The nanobody covers a patch of NADH dehydrogenase [ubiquinone] 1 alpha subcomplex assembly factor 3, from Rhodospirillales, where strands, helices and loops present a mixture of hydrophobic and charged side chains. All structures and binding outcomes here are computed, with no affinity measurements behind them.

Target sequence: MSLDISPEIPVGRQIIQRYGECRFVISELLYKCPVVVFSNKTNIWDVTLLPNDESILGLIPIILDEGHVDLLLLGCGEVISPLTENIRSEFKKKNIIVENMDTGAACRTFNVLIAEDRRVAAALIPVN

Starting nanobody: QVQLQESGGGLVQAGGSLRLSCKASGIILNFPFMTWYRQAPGKERELVALIFKSGNKLTVDSVKGRFTISRDNVQNTVYLEMNNLKPEDTAVYYCNAFNAEANRFYWGQGTQVTVSS

Predicted starting complex, target first:
Amino acid sequence: MSLDISPEIPVGRQIIQRYGECRFVISELLYKCPVVVFSNKTNIWDVTLLPNDESILGLIPIILDEGHVDLLLLGCGEVISPLTENIRSEFKKKNIIVENMDTGAACRTFNVLIAEDRRVAAALIPVN
Amino acid sequence: QVQLQESGGGLVQAGGSLRLSCKASGIILNFPFMTWYRQAPGKERELVALIFKSGNKLTVDSVKGRFTISRDNVQNTVYLEMNNLKPEDTAVYYCNAFNAEANRFYWGQGTQVTVSS
């Protein structure tokens, strides 16, 4: 079952409207794959549903290319998964705080922080 | 059932300090983040600071360097340390928690902070 989590968001911002059933609805567009959501656009994240450390570290150049991000929310599936200190350290070297959580929590946290004009991105693995 | 109770508000002179507390009952430690909001008379509620389960923190620019959010998992309490207070910080301060599993926000009753000139 998908969940409607749309708060009131300023015009021009990405809004994660629904998640579940292995998909997202983000600013009225349907995604059936992992994504990286920025304040102004959403990119496909070309990884499996169980990304390894290399796939997670691969987010660094993607985020740096977009710019204006100091917080990454990592929605890593139906339950929270540990994030190694090595991964956190590599992001910290680029001045990016990483918060890993389940995908639903990441979606909701992203919407809250976007509504508050925070410099946040969300990398999300779809869940059922 | 999760309940949040703020305390520590009061009247303080400009330049002064206060420490707000938010004591949580229930299973608050599994929430991905907790937040302090404030609402001044006639204004919308606004985010002040947020603390993740990891201990990482975000603070809005208007209070950066003056306010610090922290948490004590043993006491089940989230704090807002407010320094160098200004009259524009006058507001009711609310603690807020998000339970991802329940898809619910929980709000405290609020605590008044009044900063006099």
């Amino acid at each position: 079952m998908s969940l409607d989590i749309s708060p009131e968001i300023p015009v021009g911002r990405q809004i994660i409207q629904r998640y579940g059933e292995c998909r997202f609805v983000i600013s009225e567009l349907l995604y059936k794959c992992p994504v990286v959501v920025f304040s102004n656009k959403t990119n496909i994240w070309d990884v499996t549903l169980l990304p390894n450390d290399e796939s997670i570290l691969g987010l660094i150049p993607i985020i740096l290319d977009e710019g204006h991000v100091d917080l990454l929310l990592l929605g890593c599936g139906e339950v929270i998964s540990p994030l190694t200190e090595n991964i956190r350290s590599e992001f910290k070297k680029k001045n990016i705080i990483v918060e890993n959580m389940d995908t639903g929590a990441a979606c909701r946290t992203f919407n809250v922080l976007i509504a508050e004009d925070r410099r946040v991105a969300a990398a999300l693995i779809p869940v059922n | 059932q999760v309940q949040l109770q703020e305390s520590g508000g009061g009247l303080v002179q400009a330049g002064g300090s206060l420490r707000l507390s938010c004591k949580a009952s229930g299973i608050i430690l599994n929430f991905p983040f907790m937040t302090w909001y404030r609402q001044a008379p006639g204004k919308e509620r606004e985010l002040v600071a947020l603390i993740f389960k990891s201990g990482n923190k975000l603070t809005v620019d208007s209070v950066k360097g003056r306010f610090t959010i922290s948490r004590d998992n043993v006491q089940n309490t989230v704090y807002l340390e407010m320094n160098n207070l200004k009259p524009e910080d006058t507001a009711v301060y609310y603690c807020n928690a998000f339970n991802a599993e329940a898809n619910r926000f929980y709000w405290g009753q609020g605590t008044q902070v009044t900063v006099s000139s």

Numbering is sequential along each chain rather than by an antibody scheme. Residues belong to the binder unless marked as the target's. Each mutant is made from the incumbent, the best design so far, and compared with it.

Does the N56→L + F98→N mutant retain less affinity than the starting design?

Result: Yes, it is predicted to retain far less. In CDR2, N56 touches target I97 and hydrogen-bonds to target E99, while F98 in CDR3 rests against target R108. Leucine's side chain cannot hydrogen-bond and asparagine lacks the ring. Either loss could matter, but the mutant has no reliable pose to inspect.

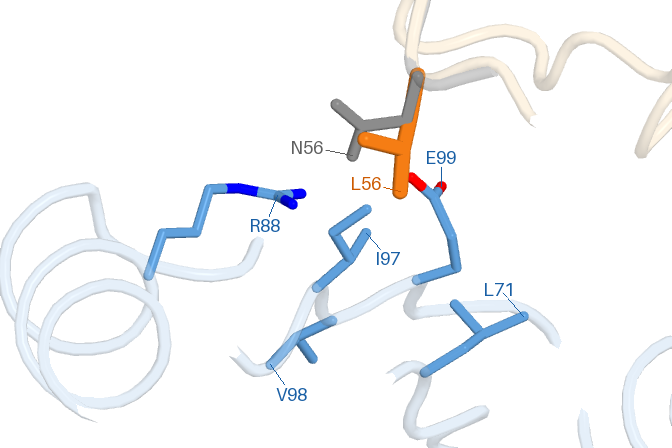
N56→L, with the old side chain gray, the new one orange, and target L71, R88, I97, V98 and E99 blue. Dashes in these pictures mark polar contacts in a single prediction; the text counts only contacts that most of the models share.

Does F33→L + E101→S show enhanced affinity over the incumbent?

Result: No, predicted affinity is greatly diminished. F33 in CDR1 lies against target T109, whereas E101 in CDR3 has no consistent partner. The mutant cannot be placed with confidence, so the contacts do not reveal which replacement is responsible.

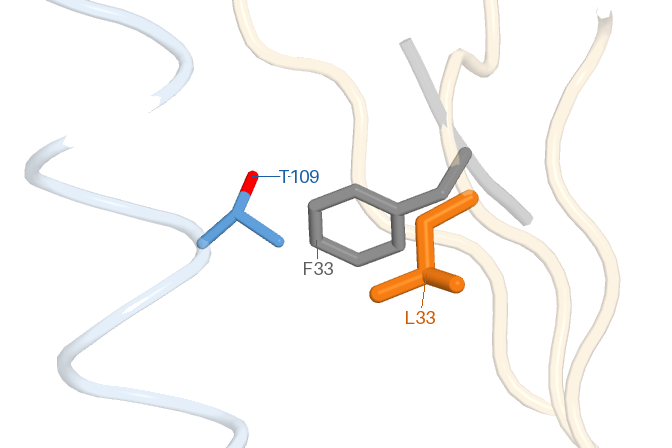
F33→L beside target T109.

If the incumbent acquires F52→S + N103→S, which way does binding move?

Result: Sharply downward, by prediction. F52 in CDR2 covers target L71, L73 and E99, and N103 in CDR3 leans on target R108. No dependable pose emerges. A small, polar serine would probably leave the target's leucines uncovered, though the change at 103 may contribute.

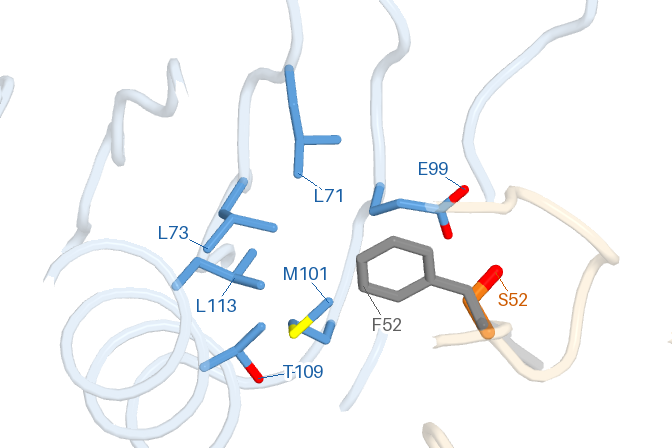
F52→S among target L71, L73, E99, M101, T109 and L113.

Is binding diminished in the A100→D + R104→E mutant?

Result: No, predicted binding is enhanced, and both CDR3 replacements carry forward. Where A100 touches target A105, D100 meets target R108 with a salt bridge and a backbone hydrogen bond. Position 104 has no steady contact before or after, and N56 stops packing against target E99. The new charge pair is a plausible cause, but reversing the charge at 104 may also help.

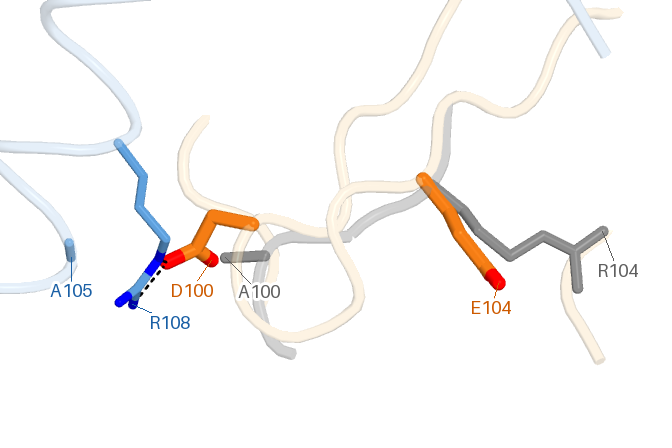
A100→D + R104→E with target A105 and R108.

How does F33→Y + F105→M rate: helps, hurts, or neutral?

Result: It hurts predicted binding severely. In the incumbent, F33 contacts target T109 and V112, and F105 in CDR3 shares that valine. Tyrosine adds a hydroxyl that may be hard to accommodate, while methionine trades a ring for a flexible chain. Without a trustworthy pose, neither explanation can be checked.

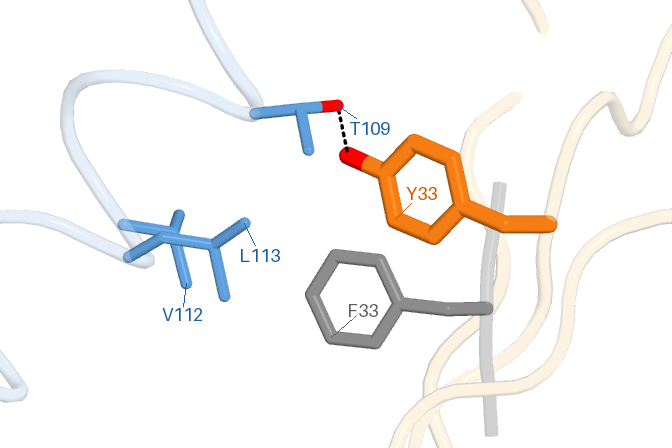
F33→Y near target T109, V112 and L113.

Is F52→V + S54→R better, worse, or the same as the incumbent for binding?

Result: Far worse in the prediction, with no settled pose. F52 spans target L71, L73, E99 and M101, and its CDR2 neighbour S54 hydrogen-bonds to target E99. Valine is hydrophobic but may be too short, and arginine, despite complementing glutamate's charge, may be too bulky.

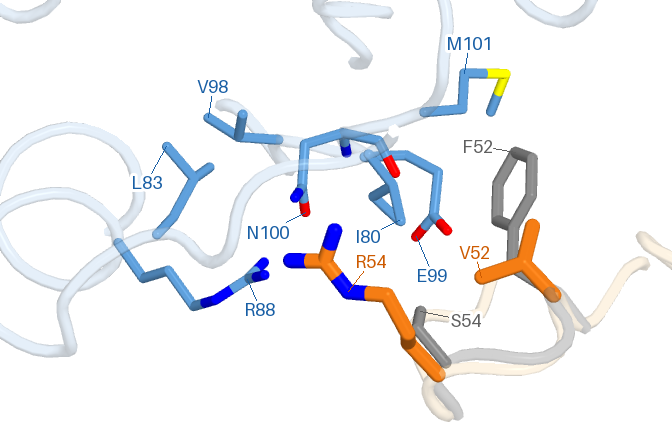
F52→V + S54→R with target residues including R88, V98, E99 and M101.

Does S54→R + F105→L retain less affinity than the incumbent?

Result: Yes, its computed affinity is much lower. The mutant gives up the serine that bonds to target E99 and the ring that meets target V112, and its placement is uncertain. A second setback involving R54 casts suspicion on it, although neither mutant isolates it.

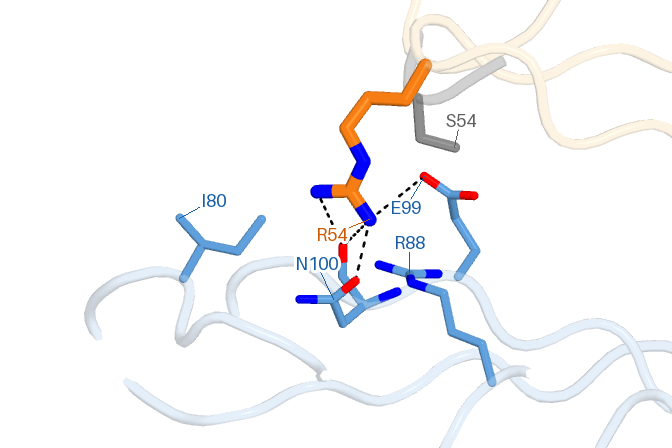
S54→R with target I80, R88, E99 and N100.

Does L58→M + D100→E show enhanced affinity over the incumbent?

Result: No, modelled affinity falls steeply. L58 in CDR2 sits against target L71 and I97, and D100 pairs with target R108. The replacements preserve hydrophobicity and charge respectively, yet yield no reliable pose, suggesting that length or shape matters at one or both positions.

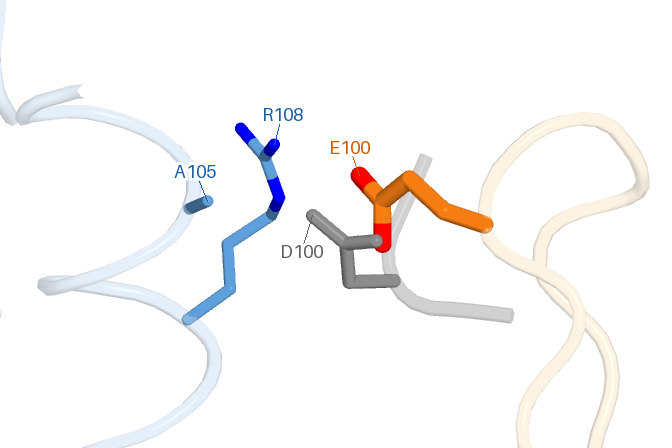
D100→E beside target A105 and R108.

Suppose the incumbent acquires N56→S + F105→H: where does binding go?

Result: Probably nowhere; predicted binding stays about level, and the incumbent stands. S56 keeps a hydrogen bond to target E99 and packs against it, but lacks asparagine's contacts with target I97 and the target V98 backbone. H105 only grazes target V112. A new salt bridge between framework D61 and target R119 may offset these losses.

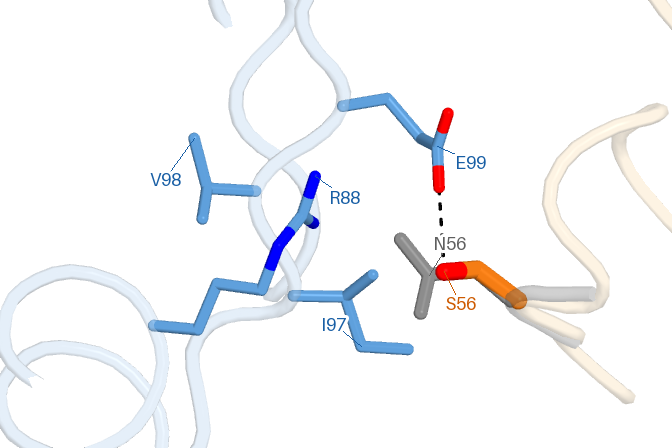
N56→S with target R88, I97, V98 and E99.

Is binding diminished in the F33→S + F52→Y mutant?

Result: Yes, predicted binding is greatly diminished, and no convincing pose is found. Serine removes the ring lying against target T109 and V112. Tyrosine brings a hydroxyl to the largely hydrophobic patch around target L71, L73 and M101. Added polarity could be costly at either site.

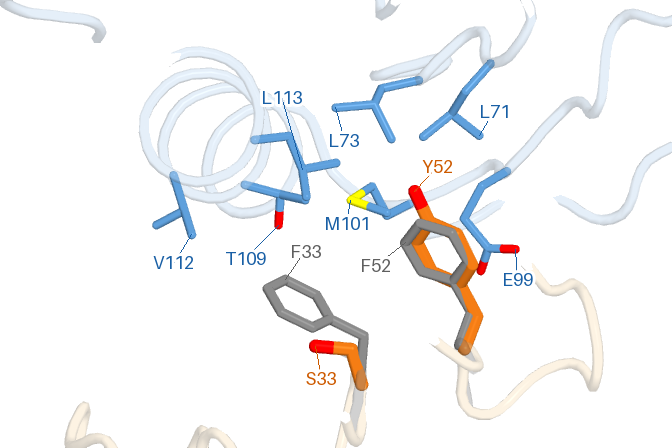
F33→S + F52→Y with target L71, L73, E99, M101, T109, V112 and L113.

Does P32→I + F105→Q help, hurt, or make no difference?

Result: It helps predicted binding, and both replacements are kept. P32 in CDR1 merely brushes target T109, whereas I32 makes a hydrophobic contact with target M101. Q105 still meets target V112, so that contact needs no ring.

Elsewhere, F33 and L50 gain target L113, and framework R45 forms a salt bridge with target E116. That glutamate loses its hydrogen bond from Y37 and its contact with L47, while D100 stops packing against target R108. The gain may reflect this wider rearrangement.

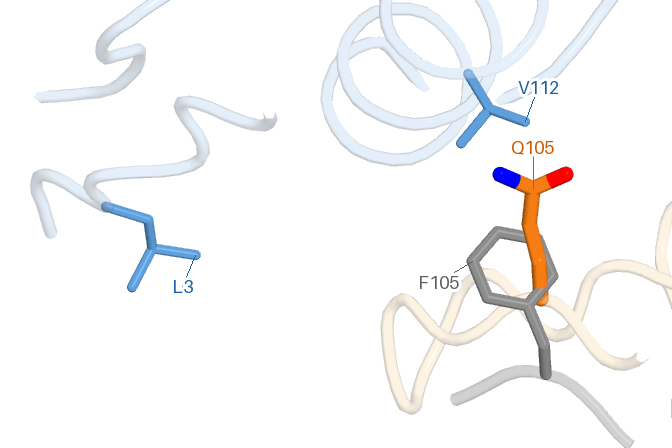
F105→Q with target L3 and V112.

Is N30→D + F33→L better, worse, or the same as the incumbent for binding?

Result: Better, by prediction, and both CDR1 replacements carry forward. Position 30 has no steady partner either way. L33 keeps target L113 but gives up the ring's contacts with target T109 and V112. Meanwhile, F52 gains target M101, L58 gains target I97, and framework W107 gains target E116. I32 and Q105 lose their packing, and D100 its salt bridge.

These trades do not clearly explain the gain. Since F33→L fares badly alongside E101→S, its effect probably depends on the surrounding sequence, or its companion replacements drive the outcomes.

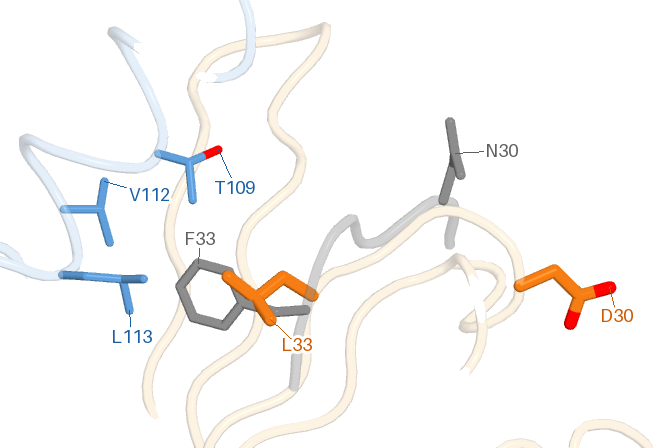
N30→D + F33→L with target T109, V112 and L113.

Does K57→T + A102→K retain less affinity than the incumbent?

Result: No, expected affinity is about the same, and neither replacement is kept. Lysine and threonine at 57 in CDR2 both scarcely reach target I97, and 102 in CDR3 has no regular partner, which may explain the tolerance. W107 loses target E116 without evident cost.

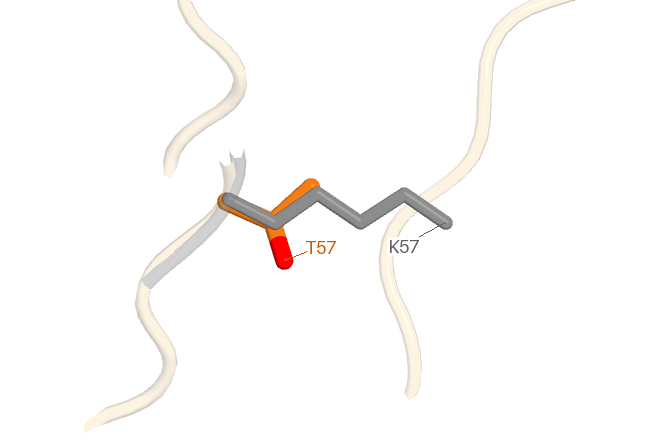
K57→T, with no target residue close enough to draw.

Does N103→W + Q105→M show enhanced affinity over the incumbent?

Result: No, predicted affinity is diminished. W103 rests on target R108 as asparagine does, and M105 engages target V112 more fully than glutamine. I32 regains target M101 and D100 its salt bridge, but L50 loses target L113 and F52 loses target M101. A bulkier CDR3 may shift the binder at the expense of CDR2 packing.

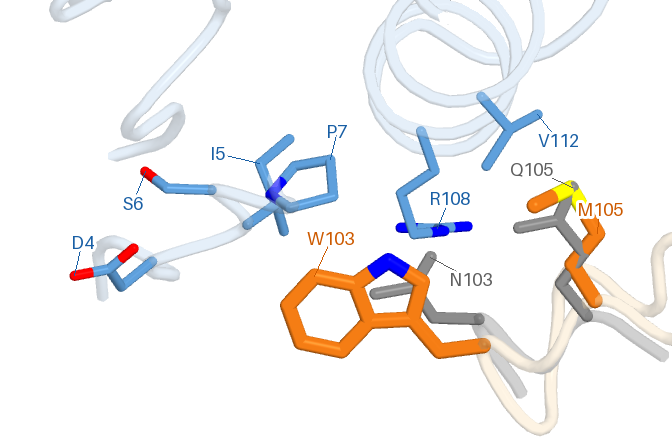
N103→W + Q105→M with target D4, I5, S6, P7, R108 and V112.

If the incumbent takes on K57→V + L58→F, which way does binding move?

Result: Predicted binding stays roughly flat, so the incumbent remains. V57, like lysine, only skims target I97. F58 covers the same target D70, L71 and I97 as leucine, suggesting room for a larger hydrophobic group, while L33 loses target L113.

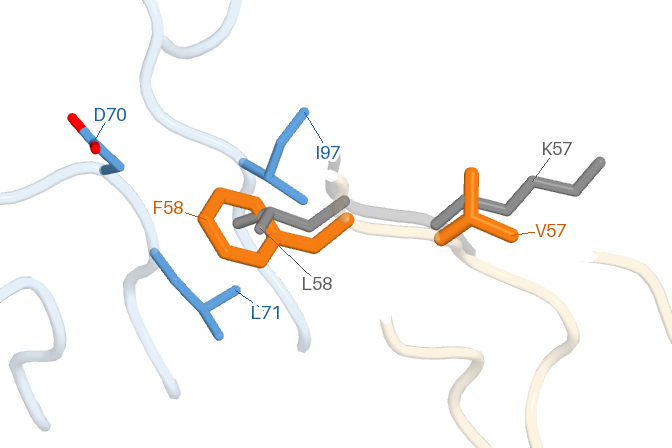
K57→V + L58→F beside target D70, L71 and I97.

The best design overall carries N30→D + P32→I + F33→L + A100→D + R104→E + F105→Q and is predicted to bind far better than the start, in a confidently modelled pose.

Final nanobody: QVQLQESGGGLVQAGGSLRLSCKASGIILDFILMTWYRQAPGKERELVALIFKSGNKLTVDSVKGRFTISRDNVQNTVYLEMNNLKPEDTAVYYCNAFNDEANEQYWGQGTQVTVSS

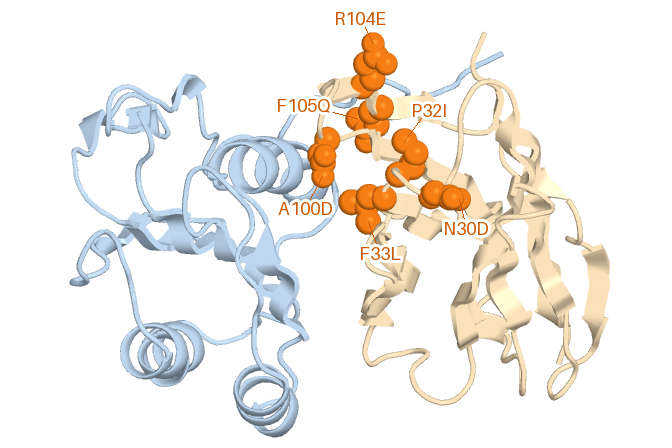
The whole final complex, with the target pale blue, the binder pale orange, and side chains that differ from the start as orange spheres.

Against the target's strands, the predictions favor a CDR2 that combines hydrophobic packing with small hydrogen-bond donors. F52 covers target L71, L73 and M101, and leucine or phenylalanine at 58 covers target L71 and I97. S54 and either asparagine or serine at 56 bond to target E99.

Along the helical surface, they favor L33 and L50 against target L113, and aromatic F98 across target R108, T109 and V112. Compact, polar D100 and N103 meet target R108, with D100 using a backbone hydrogen bond rather than a salt bridge in the final design. Framework Y37, W107 and positively charged R45 engage target E116. Positions 57 and 102 appear tolerant, and 105 can be polar.

The predictions argue against replacing F52 or F98, placing arginine at 54 or leucine at 56, putting serine or tyrosine at 33, and enlarging 100 or 103 beyond aspartate and asparagine. Each caution is an inference from paired replacements.